The target was dTDP-4-dehydrorhamnose 3,5-epimerase.

Target sequence: MNIIKTEIPDVLIFEPKVFGDDRGFFMESFNQRIFNEAVGKEVNFIQDNHSKSSKNVLRGLHYQLQPYAQGKLVRCVVGEVFDVAVDIRKDSPNYGKWVGVHLSAENKKQLWIPEGFAHGFYVLSDTAEFVYKTTNYYSPEHERSILWSDSELNIEWPVSPDCSPSLSSKDLAGKAFKDSDY

Starting nanobody, numbered sequentially along the chain: QVQLVESGGGSVQAGGSLRLSCAASGTTGRITAMGWFRQAPGKEREGVAALETDRGDTYYADSVKGRFTVSLDNAKNTVYLQMNSLKPEDTALYYCAADIERPGMSPEDFDQQYWGQGTQVTVSA

The predicted pose of the binder on its target:
């Protein structure tokens, strides 16, 4: 397992070691001891999610309010996405900064997104299957959306100039970053 | 079955007004947001206006800000789009969409989205 620090030190990229031959490949996609050592604390994942999205779909930016805040370990198992984490912790030296990472079936990268971050992704391939572990249960009453195109965040989504991303009505009506209530 | 039925489309001269409505029926879950999208000939579908149901947060495309107003009647599961000061550039097929929380599921980021058939708006110069 290779661990890469991003420009926001709490956000980590995990690269599994892949073993393969003509028959296929093997990787240890999650190891609790290695993960806890890399993060520097005990992290307990209690829910796993799996989604499929078509090309040009954009989901996010999502977070849950305390006490239902979620840390997420995310990966793409089919296709490719541009995955984004935004630091929304008001006391953080990185407040309002973001990290974007290409996650794909080919590169097998995983992104650790701690509690206190908003998360979103944009589908680059014809389809993408996105799998992730969370540190807390989904709570609809605590879920919030920040606008994907917020001008203060200025996220550099790899959207073609000729295209508008496909968003849900909820995500289209996301709140301005400055008005978020984390 | 969830159905979204749009009404209120038609032809109008530039500077005129139209009011679109969209009623959602057959819902098996909670509507979390409703919105309006449009597609002009030869263009991609774009978001026009949307409203989140709990807090009332709204979205408007830059091209319609100050001219269009989205509103929601939660009791009737009906979203409205008041379109004032219409321009020929507003000519498009207008679609209603609803995001519905799936019953018995807790999928972050994945409310099921339902679409209407669309209603044509034509603005003549």
């Amino acid at each position: 397992m290779n661990i890469i620090k991003t420009e926001i030190p709490d956000v980590l990229i995990f690269e599994p070691k892949v073993f393969g031959d003509d028959r296929g490949f093997f990787m240890e996609s999650f190891n609790q001891r290695i993960f806890n050592e890399a993060v520097g604390k005990e992290v307990n994942f209690i829910q796993d999610n799996h989604s499929k999205s078509s090309k040009n779909v954009l989901r996010g930016l999502h977070y849950q309010l305390q006490p239902y805040a979620q840390g997420k370990l995310v990966r793409c198992v089919v296709g490719e996405v541009f995955d984004v984490a935004v630091d929304i912790r008001k006391d953080s030296p990185n407040y309002g900064k973001w990290v974007g990472v290409h996650l794909s079936a080919e590169n097998k990268k995983q992104l650790w997104i701690p509690e206190g971050f908003a998360h979103g992704f944009y589908v680059l391939s014809d389809t993408a299957e996105f799998v992730y572990k969370t540190t807390n249960y989904y709570s609809p009453e605590h879920e919030r959306s920040i606008l994907w195109s917020d001008s203060e965040l200025n996220i550099e989504w790899p959207v073609s100039p000729d295209c508008s991303p496909s968003l849900s009505s909820k995500d289209l009506a996301g709140k301005a970053f400055k008005d978020s209530d984390y | 079955q969830v159905q979204l039925v749009e009404s209120g489309g038609g032809s109008v001269q530039a500077g005129g007004s139209l009011r679109l409505s969209c009623a959602a029926s057959g819902t098996t879950g909670r509507i979390t947001a409703m919105g309006w999208f449009r597609q002009a000939p030869g263009k991609e579908r774009e978001g026009v206006a949307a409203l989140e149901t709990d807090r009332g947060d709204t979205y408007y495309a830059d091209s319609v800000k100050g001219r269009f107003t989205v509103s929601l009647d939660n009791a009737k599961n009906t979203v409205y789009l008041q379109m004032n000061s219409l321009k020929p550039e507003d000519t498009a097929l207008y679609y209603c969409a609803a995001d519905i929380e799936r019953p018995g599921m807790s999928p972050e980021d994945f409310d099921q989205q339902y679409w209407g058939q669309g209603t044509q708006v034509t603005v003549s110069a």

All structures and binding effects described here came from computation, and none was measured.

The first candidate carried Ser106Asn in CDR3, and computed binding stayed about level. The serine had only grazed the target's Tyr138, whereas the asparagine rested against it and hydrogen-bonded to the target's Gln47 and Asn49. Polar groups must give up water to form such bonds, which may be why they brought no net gain. The starting design remained the parent.

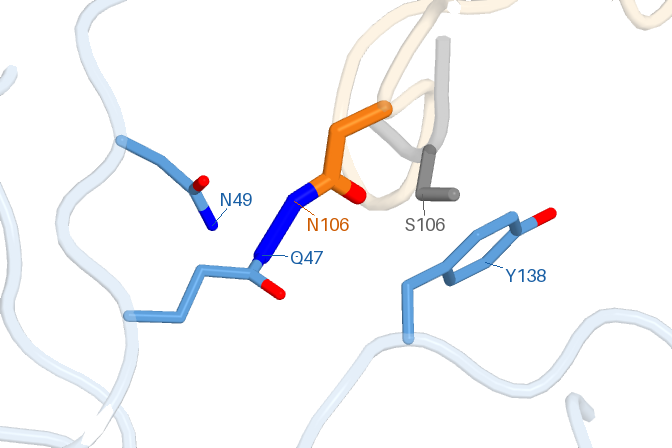
Ser106Asn near the target's Gln47, Asn49 and Tyr138, with the old side chain in gray, the new one in orange and target residues in blue. Here and below, any dashes link polar atoms that lie close in one sampled model; some don't hold up in repeat predictions, and the text doesn't count them.

Glu108Lys, also in CDR3, was computed to be roughly neutral and was not kept. The glutamate had formed a salt bridge with the target's Lys72 and lain against Tyr138. The lysine instead hydrogen-bonded to the target's Tyr138 and Pro140 and packed against Pro140 and Lys170, while the binder's Asp111 lost its salt bridge to Lys170. That a charge reversal was tolerated suggested the Glu108 salt bridge was dispensable, or at least replaceable.

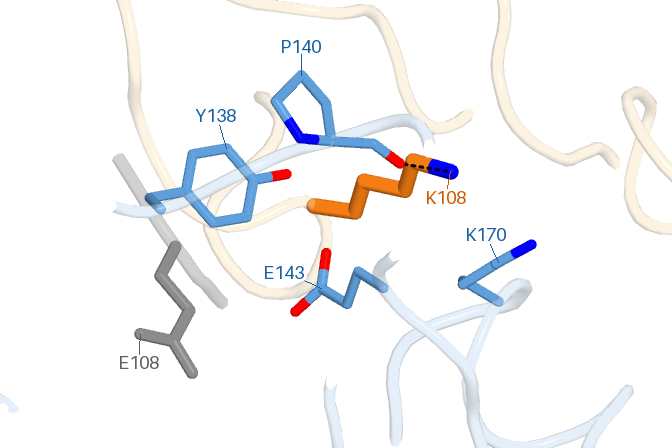
Glu108Lys with the target's Tyr138, Pro140, Glu143 and Lys170, the old binder overlaid on the new pose.

With Asp99Trp in CDR3, the nanobody was expected to be a weaker binder. The aspartate had nestled against the target's Ser168 and Ser169 and hydrogen-bonded to the backbone of Ser169 and Lys170, at the start of a helix. The tryptophan variant could not be placed reliably, so its contacts were unknown. A bulky indole presumably could not replace a small carboxylate there, and Asp99 stayed.

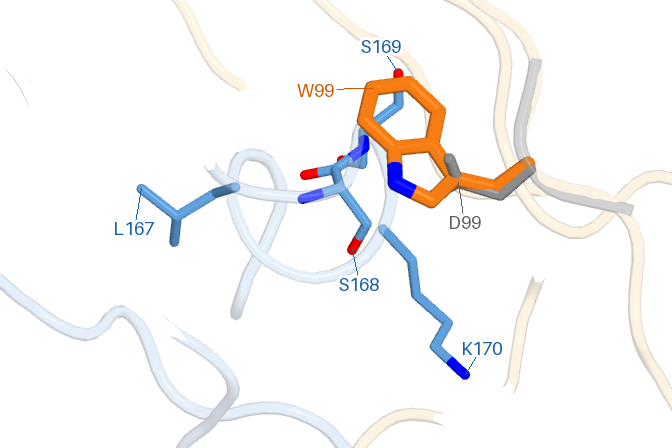
Asp99Trp beside the target's Leu167, Ser168, Ser169 and Lys170, the variant overlaid on the parent's pose.

The CDR1 pair Arg30Phe and Met34Gln left computed binding essentially unchanged. Arg30 had only brushed the target's Pro140, and the phenylalanine found no consistent partner. Position 34 just skimmed the target's Ser169 as either methionine or glutamine. Both positions appeared peripheral, and neither mutation was retained.

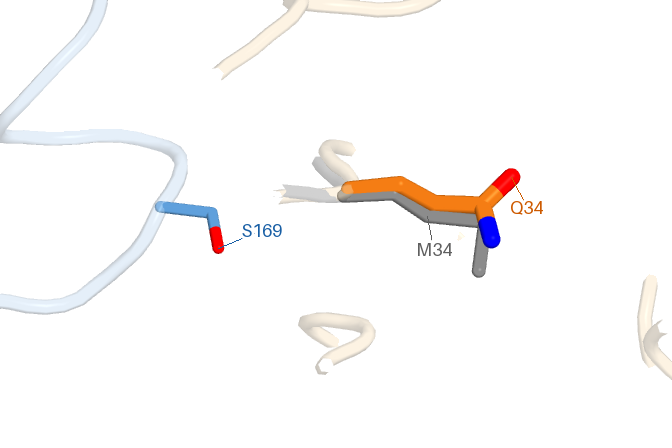
Met34Gln next to the target's Ser169.

Phe110Tyr in CDR3 made no appreciable difference to computed binding. The phenylalanine had lain against the target's Ser51 and Arg59, and the tyrosine kept only the Ser51 contact. Its added hydroxyl formed no hydrogen bond to the target, so either ring seemed adequate. The starting design was still the parent.

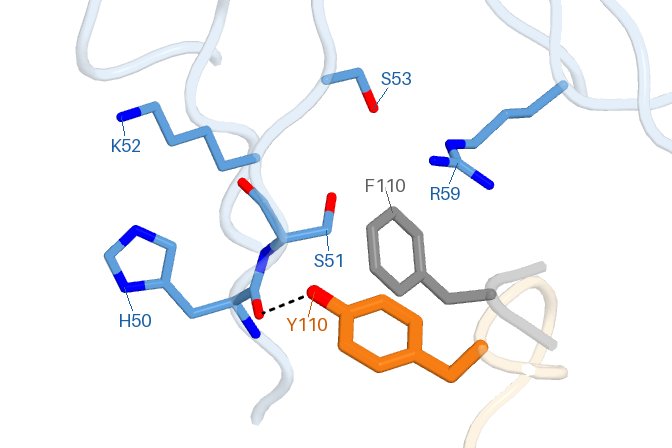
Phe110Tyr among the target's His50, Ser51, Lys52, Ser53 and Arg59.

The next candidate combined Ala33Gly in CDR1 with Glu108Pro in CDR3, and computed binding went up. Ala33 had pressed on the target's Ser169 and Lys170, which the glycine hardly reached. Pro108 gave up the salt bridge to the target's Lys72, stayed against Tyr138 and added contact with Asn49. Dropping the methyl may have eased a tight fit against the helix, and proline may have stiffened the loop, but the two effects could not be separated. This double mutant became the parent.

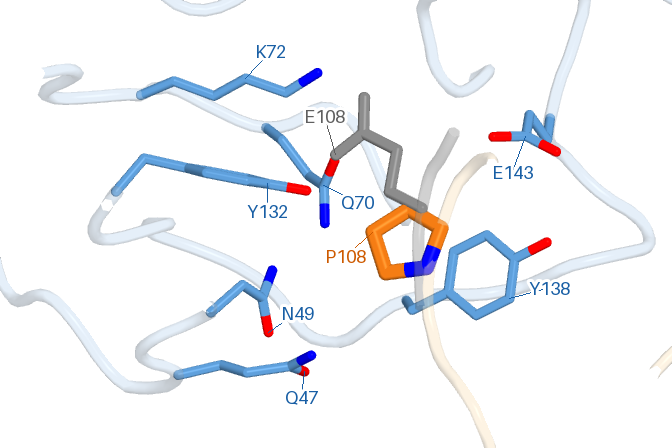
Glu108Pro with the target's Gln47, Asn49, Gln70, Lys72, Tyr132, Tyr138 and Glu143.

Glu52Asp in CDR2 was computed to be favorable. The glutamate had leaned on the target's Lys170, while the shorter aspartate made only glancing contact with Lys170 and Ala173. Elsewhere, the binder's Arg55 gained a hydrogen bond to the backbone of the target's Glu143. The binder's Asp109 formed a salt bridge with the target's Arg59 and no longer sat near the like-charged Glu143. The benefit was probably indirect, with a shorter side chain letting the loops settle differently. Asp52 was carried forward in the new parent.

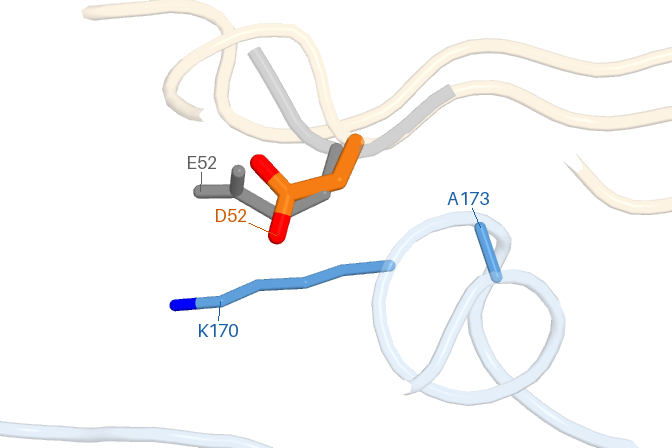
Glu52Asp near the target's Lys170 and Ala173.

Gly33Tyr in CDR1 sent computed binding sharply down. The tyrosine packed against the target's Ser169 and Lys170, which glycine had scarcely touched. However, the binder's Ala50 lost contact with Ser169, Arg55 lost its bond to the target's Glu143, and Asp109 switched partners. The ring likely acted as a wedge between the nanobody and the helix, so the extra contact came at the expense of the surrounding fit. The parent kept Gly33.

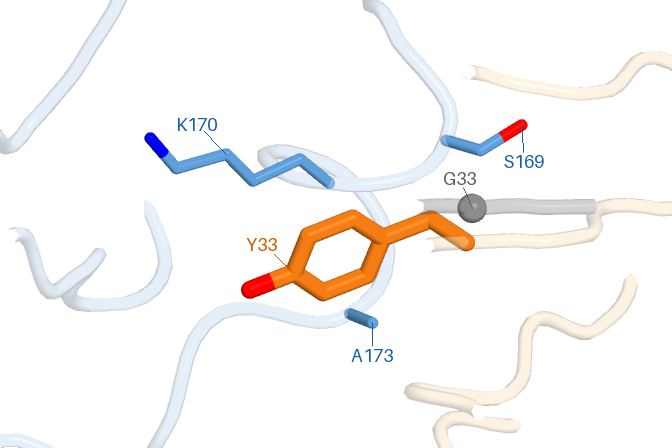
Gly33Tyr beside the target's Ser169, Lys170 and Ala173.

A candidate with Arg55Gly in CDR2 and Gln113Arg in CDR3 was expected to be a much weaker binder. Arg55 had bonded to the backbone of the target's Glu143 and lain along Arg144, despite their like charges, and glycine kept none of this. Arg113 hydrogen-bonded to the target's Ser169, which the glutamine had only skirted, but the binder's Asp99 lost much of its hold on Ser168, Ser169 and Lys170. A new salt bridge from the binder's Asp54 to Lys170 did not make up the difference. Either mutation could have been responsible, and both were dropped.

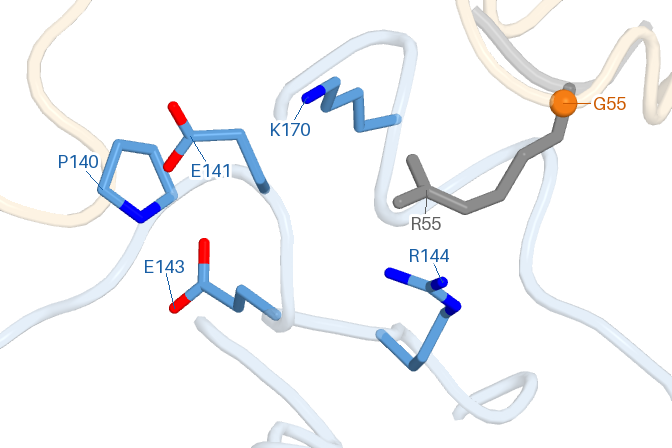
Arg55Gly with the target's Pro140, Glu141, Glu143, Arg144 and Lys170.

Computed binding went down with Asp57Glu in CDR2. The aspartate had made a salt bridge with the target's Lys175, whereas the glutamate lay against Ala173 instead. The binder's Asp109 also lost its salt bridge to the target's Arg59. The charge was unchanged, so the extra methylene had probably put the carboxylate in the wrong place for the lysine. Asp57 was retained.

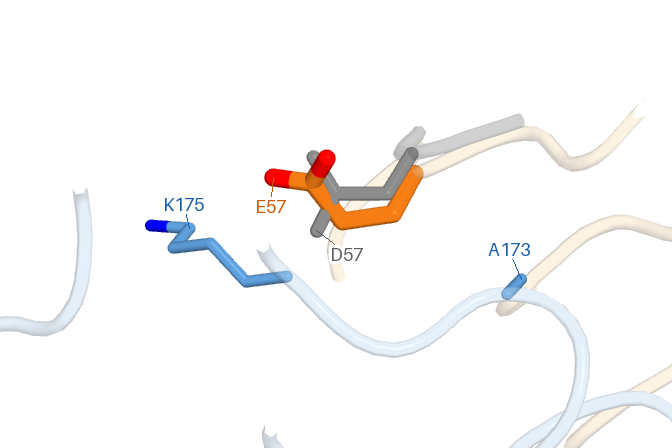
Asp57Glu near the target's Ala173 and Lys175.

Gly33Asn in CDR1 together with Asp109Pro in CDR3 was computed to be strongly unfavorable, and the pose shifted. Unlike the glycine, Asn33 hydrogen-bonded to the target's Ser169 and the backbone of Lys170. Asp109 had paired with the target's Arg59 and rested against His62, but the proline made no lasting contact. Crowding at position 33 and loss of the charged anchor at 109 were both plausible causes. The parent was unchanged.

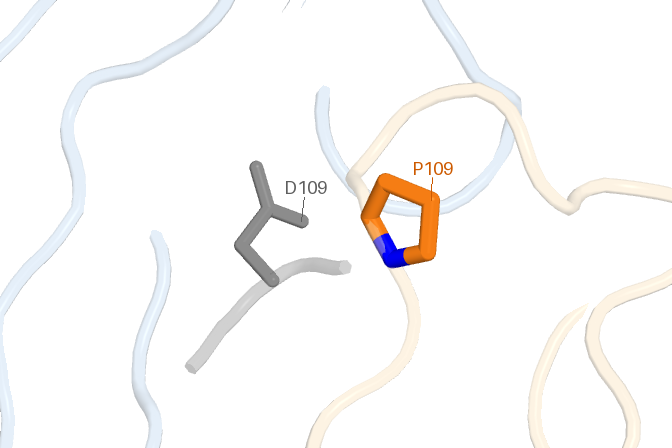
Asp109Pro, with the old binder overlaid on the new pose and no target residue close enough to be drawn.

Pro107Ser in CDR3 gave a candidate expected to be a stronger binder. The proline had hardly met the target's Tyr138, while the serine hydrogen-bonded to Tyr132. The binder's Glu101 gained a hydrogen bond to Tyr138, and Arg55 gained one to the backbone of the target's Pro140. Asp109 left the target's Arg59 and now formed a salt bridge with Lys72, along with hydrogen bonds to His62 and Tyr132. A hydroxyl and a freer backbone seemed to suit this polar patch, and the candidate became the parent.

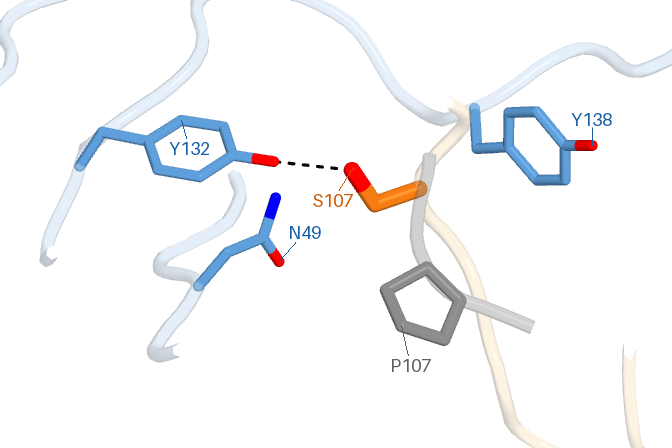
Pro107Ser with the target's Asn49, Tyr132 and Tyr138.

Asp99Leu in CDR3 lowered computed binding by a wide margin and was discarded. Leucine still touched the target's Ser168 and Lys170, but it could not make the aspartate's hydrogen bonds to the backbone of Ser169 and Lys170. The binder's Gly35 also lost its backbone bond to Ser169. The first turn of a helix exposes NH groups that suit a carboxylate, and leaving them without that partner could explain the results for both leucine and tryptophan.

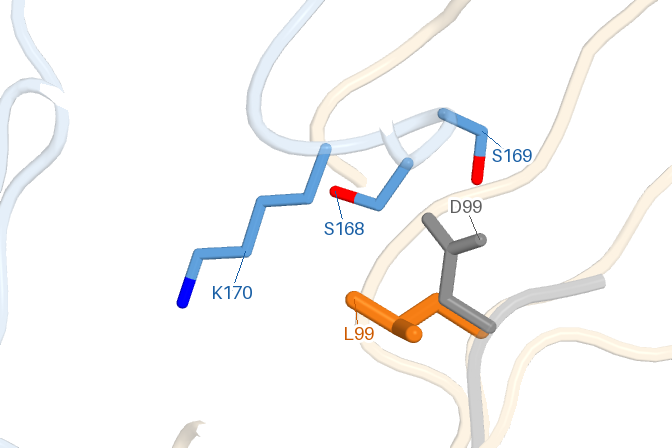
Asp99Leu beside the target's Ser168, Ser169 and Lys170.

The combination of Asp57Asn in CDR2 and Glu101Arg in CDR3 was computed to be unfavorable. Asn57 still touched the target's Lys175 but lacked the charge for a salt bridge. Arg101 hydrogen-bonded to the target's Tyr138, as the glutamate had, and added a salt bridge to Glu143, while the binder's Ser106 lost its contacts with Gln47 and Tyr138. Losing the Lys175 pairing would fit the Asp57Glu result, although neither mutation was tested alone. Neither was kept.

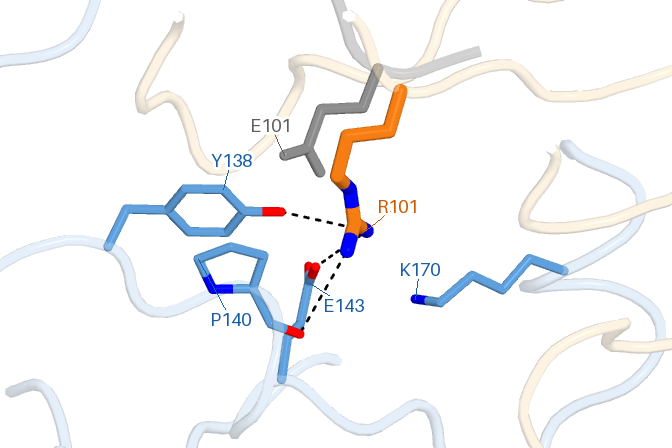
Glu101Arg with the target's Tyr138, Pro140, Glu143 and Lys170.

For Gly33Ser in CDR1 with Ala97Asp at the base of CDR3, computed binding fell steeply. Each replaced a faint contact with a hydrogen bond, Ser33 to the backbone of the target's Lys170 and Asp97 to Ser169. Meanwhile, the binder's Asp99 no longer packed against Ser168 and Ser169, and Arg55 lost its bond to the target's Pro140. The larger side chains may have crowded an already well-fitted site, though their separate shares were unknown. The parent stayed as it was.

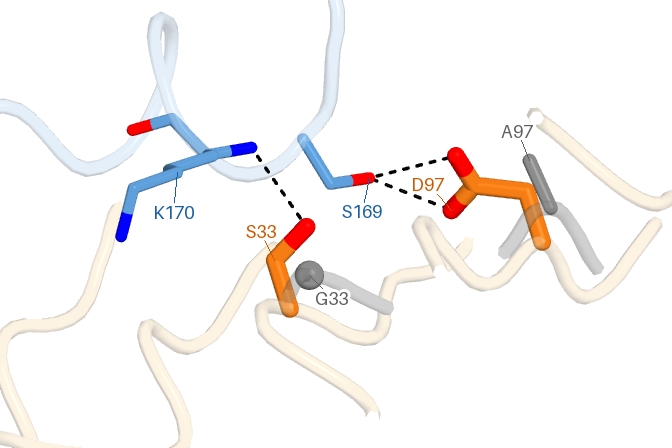
Gly33Ser and Ala97Asp next to the target's Ser169 and Lys170.

Asp109Arg in CDR3 was expected to yield a weaker binder. The aspartate's salt bridge to the target's Lys72 and its hydrogen bonds to His62 and Tyr132 disappeared, and the arginine merely brushed His62 and Glu143. The binder's Ser106 also lost its bond to the target's Gln47. A long, positive side chain was probably a poor match for a site lined by Lys72 and Arg59, and Asp109 was kept.

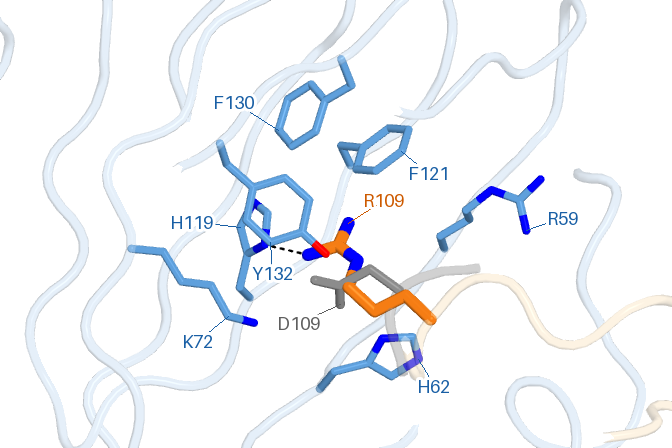
Asp109Arg among the target's Arg59, His62, Lys72, His119, Phe121, Phe130 and Tyr132.

The best design overall carried Ala33Gly, Glu52Asp, Pro107Ser and Glu108Pro. It was expected to be a much stronger binder than the starting nanobody, and its interface was predicted with confidence.

Final sequence: QVQLVESGGGSVQAGGSLRLSCAASGTTGRITGMGWFRQAPGKEREGVAALDTDRGDTYYADSVKGRFTVSLDNAKNTVYLQMNSLKPEDTALYYCAADIERPGMSSPDFDQQYWGQGTQVTVSA

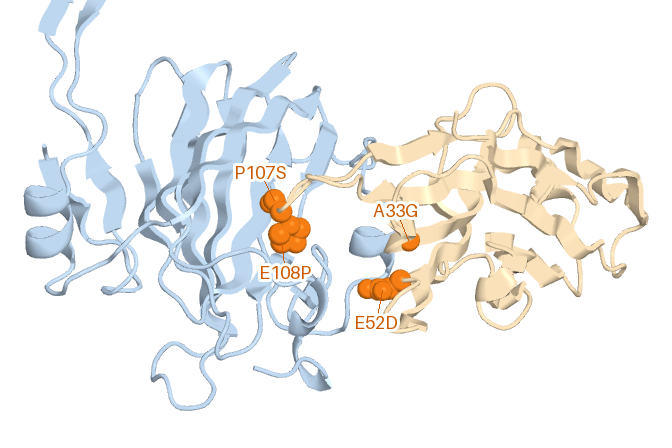
The whole final complex, with the target in pale blue, the binder in pale orange and side chains that differ from the start as orange spheres.

The predictions favored a close fit around the target's helix at Ser169 and Lys170. The binder's Asp99 and the backbone of Gly35 supplied hydrogen bonds there, while Phe37, Ala50 and Tyr59 covered Ser169, Leu172 and Ala173. Glycine was the preferred residue at binder position 33, although only tyrosine was tested there alone. In CDR2, the predictions favored short acidic side chains at 52 and 57, the latter paired with the target's Lys175. Arg55, which reached the backbone of the target's Pro140 and Glu143, appeared worth keeping.

At the target's strands and neighboring loop, the predictions favored compact, mostly polar CDR3 residues. Ser107 bonded to the target's Tyr132, Pro108 sat against His62, Tyr138 and Glu143, and Asp109 engaged Lys72, His62 and Tyr132. The binder's Glu101 and Ser106 supported these through the target's Tyr138 and Gln47, and either phenylalanine or tyrosine served at 110.

The changes to avoid, by the same predictions, were hydrophobic replacements for Asp99, bulk at 33, a longer side chain at 57 and a positive charge at 109. Candidates that added hydrogen bonds around the target's Ser169 while disturbing existing contacts were consistently computed to be weaker binders.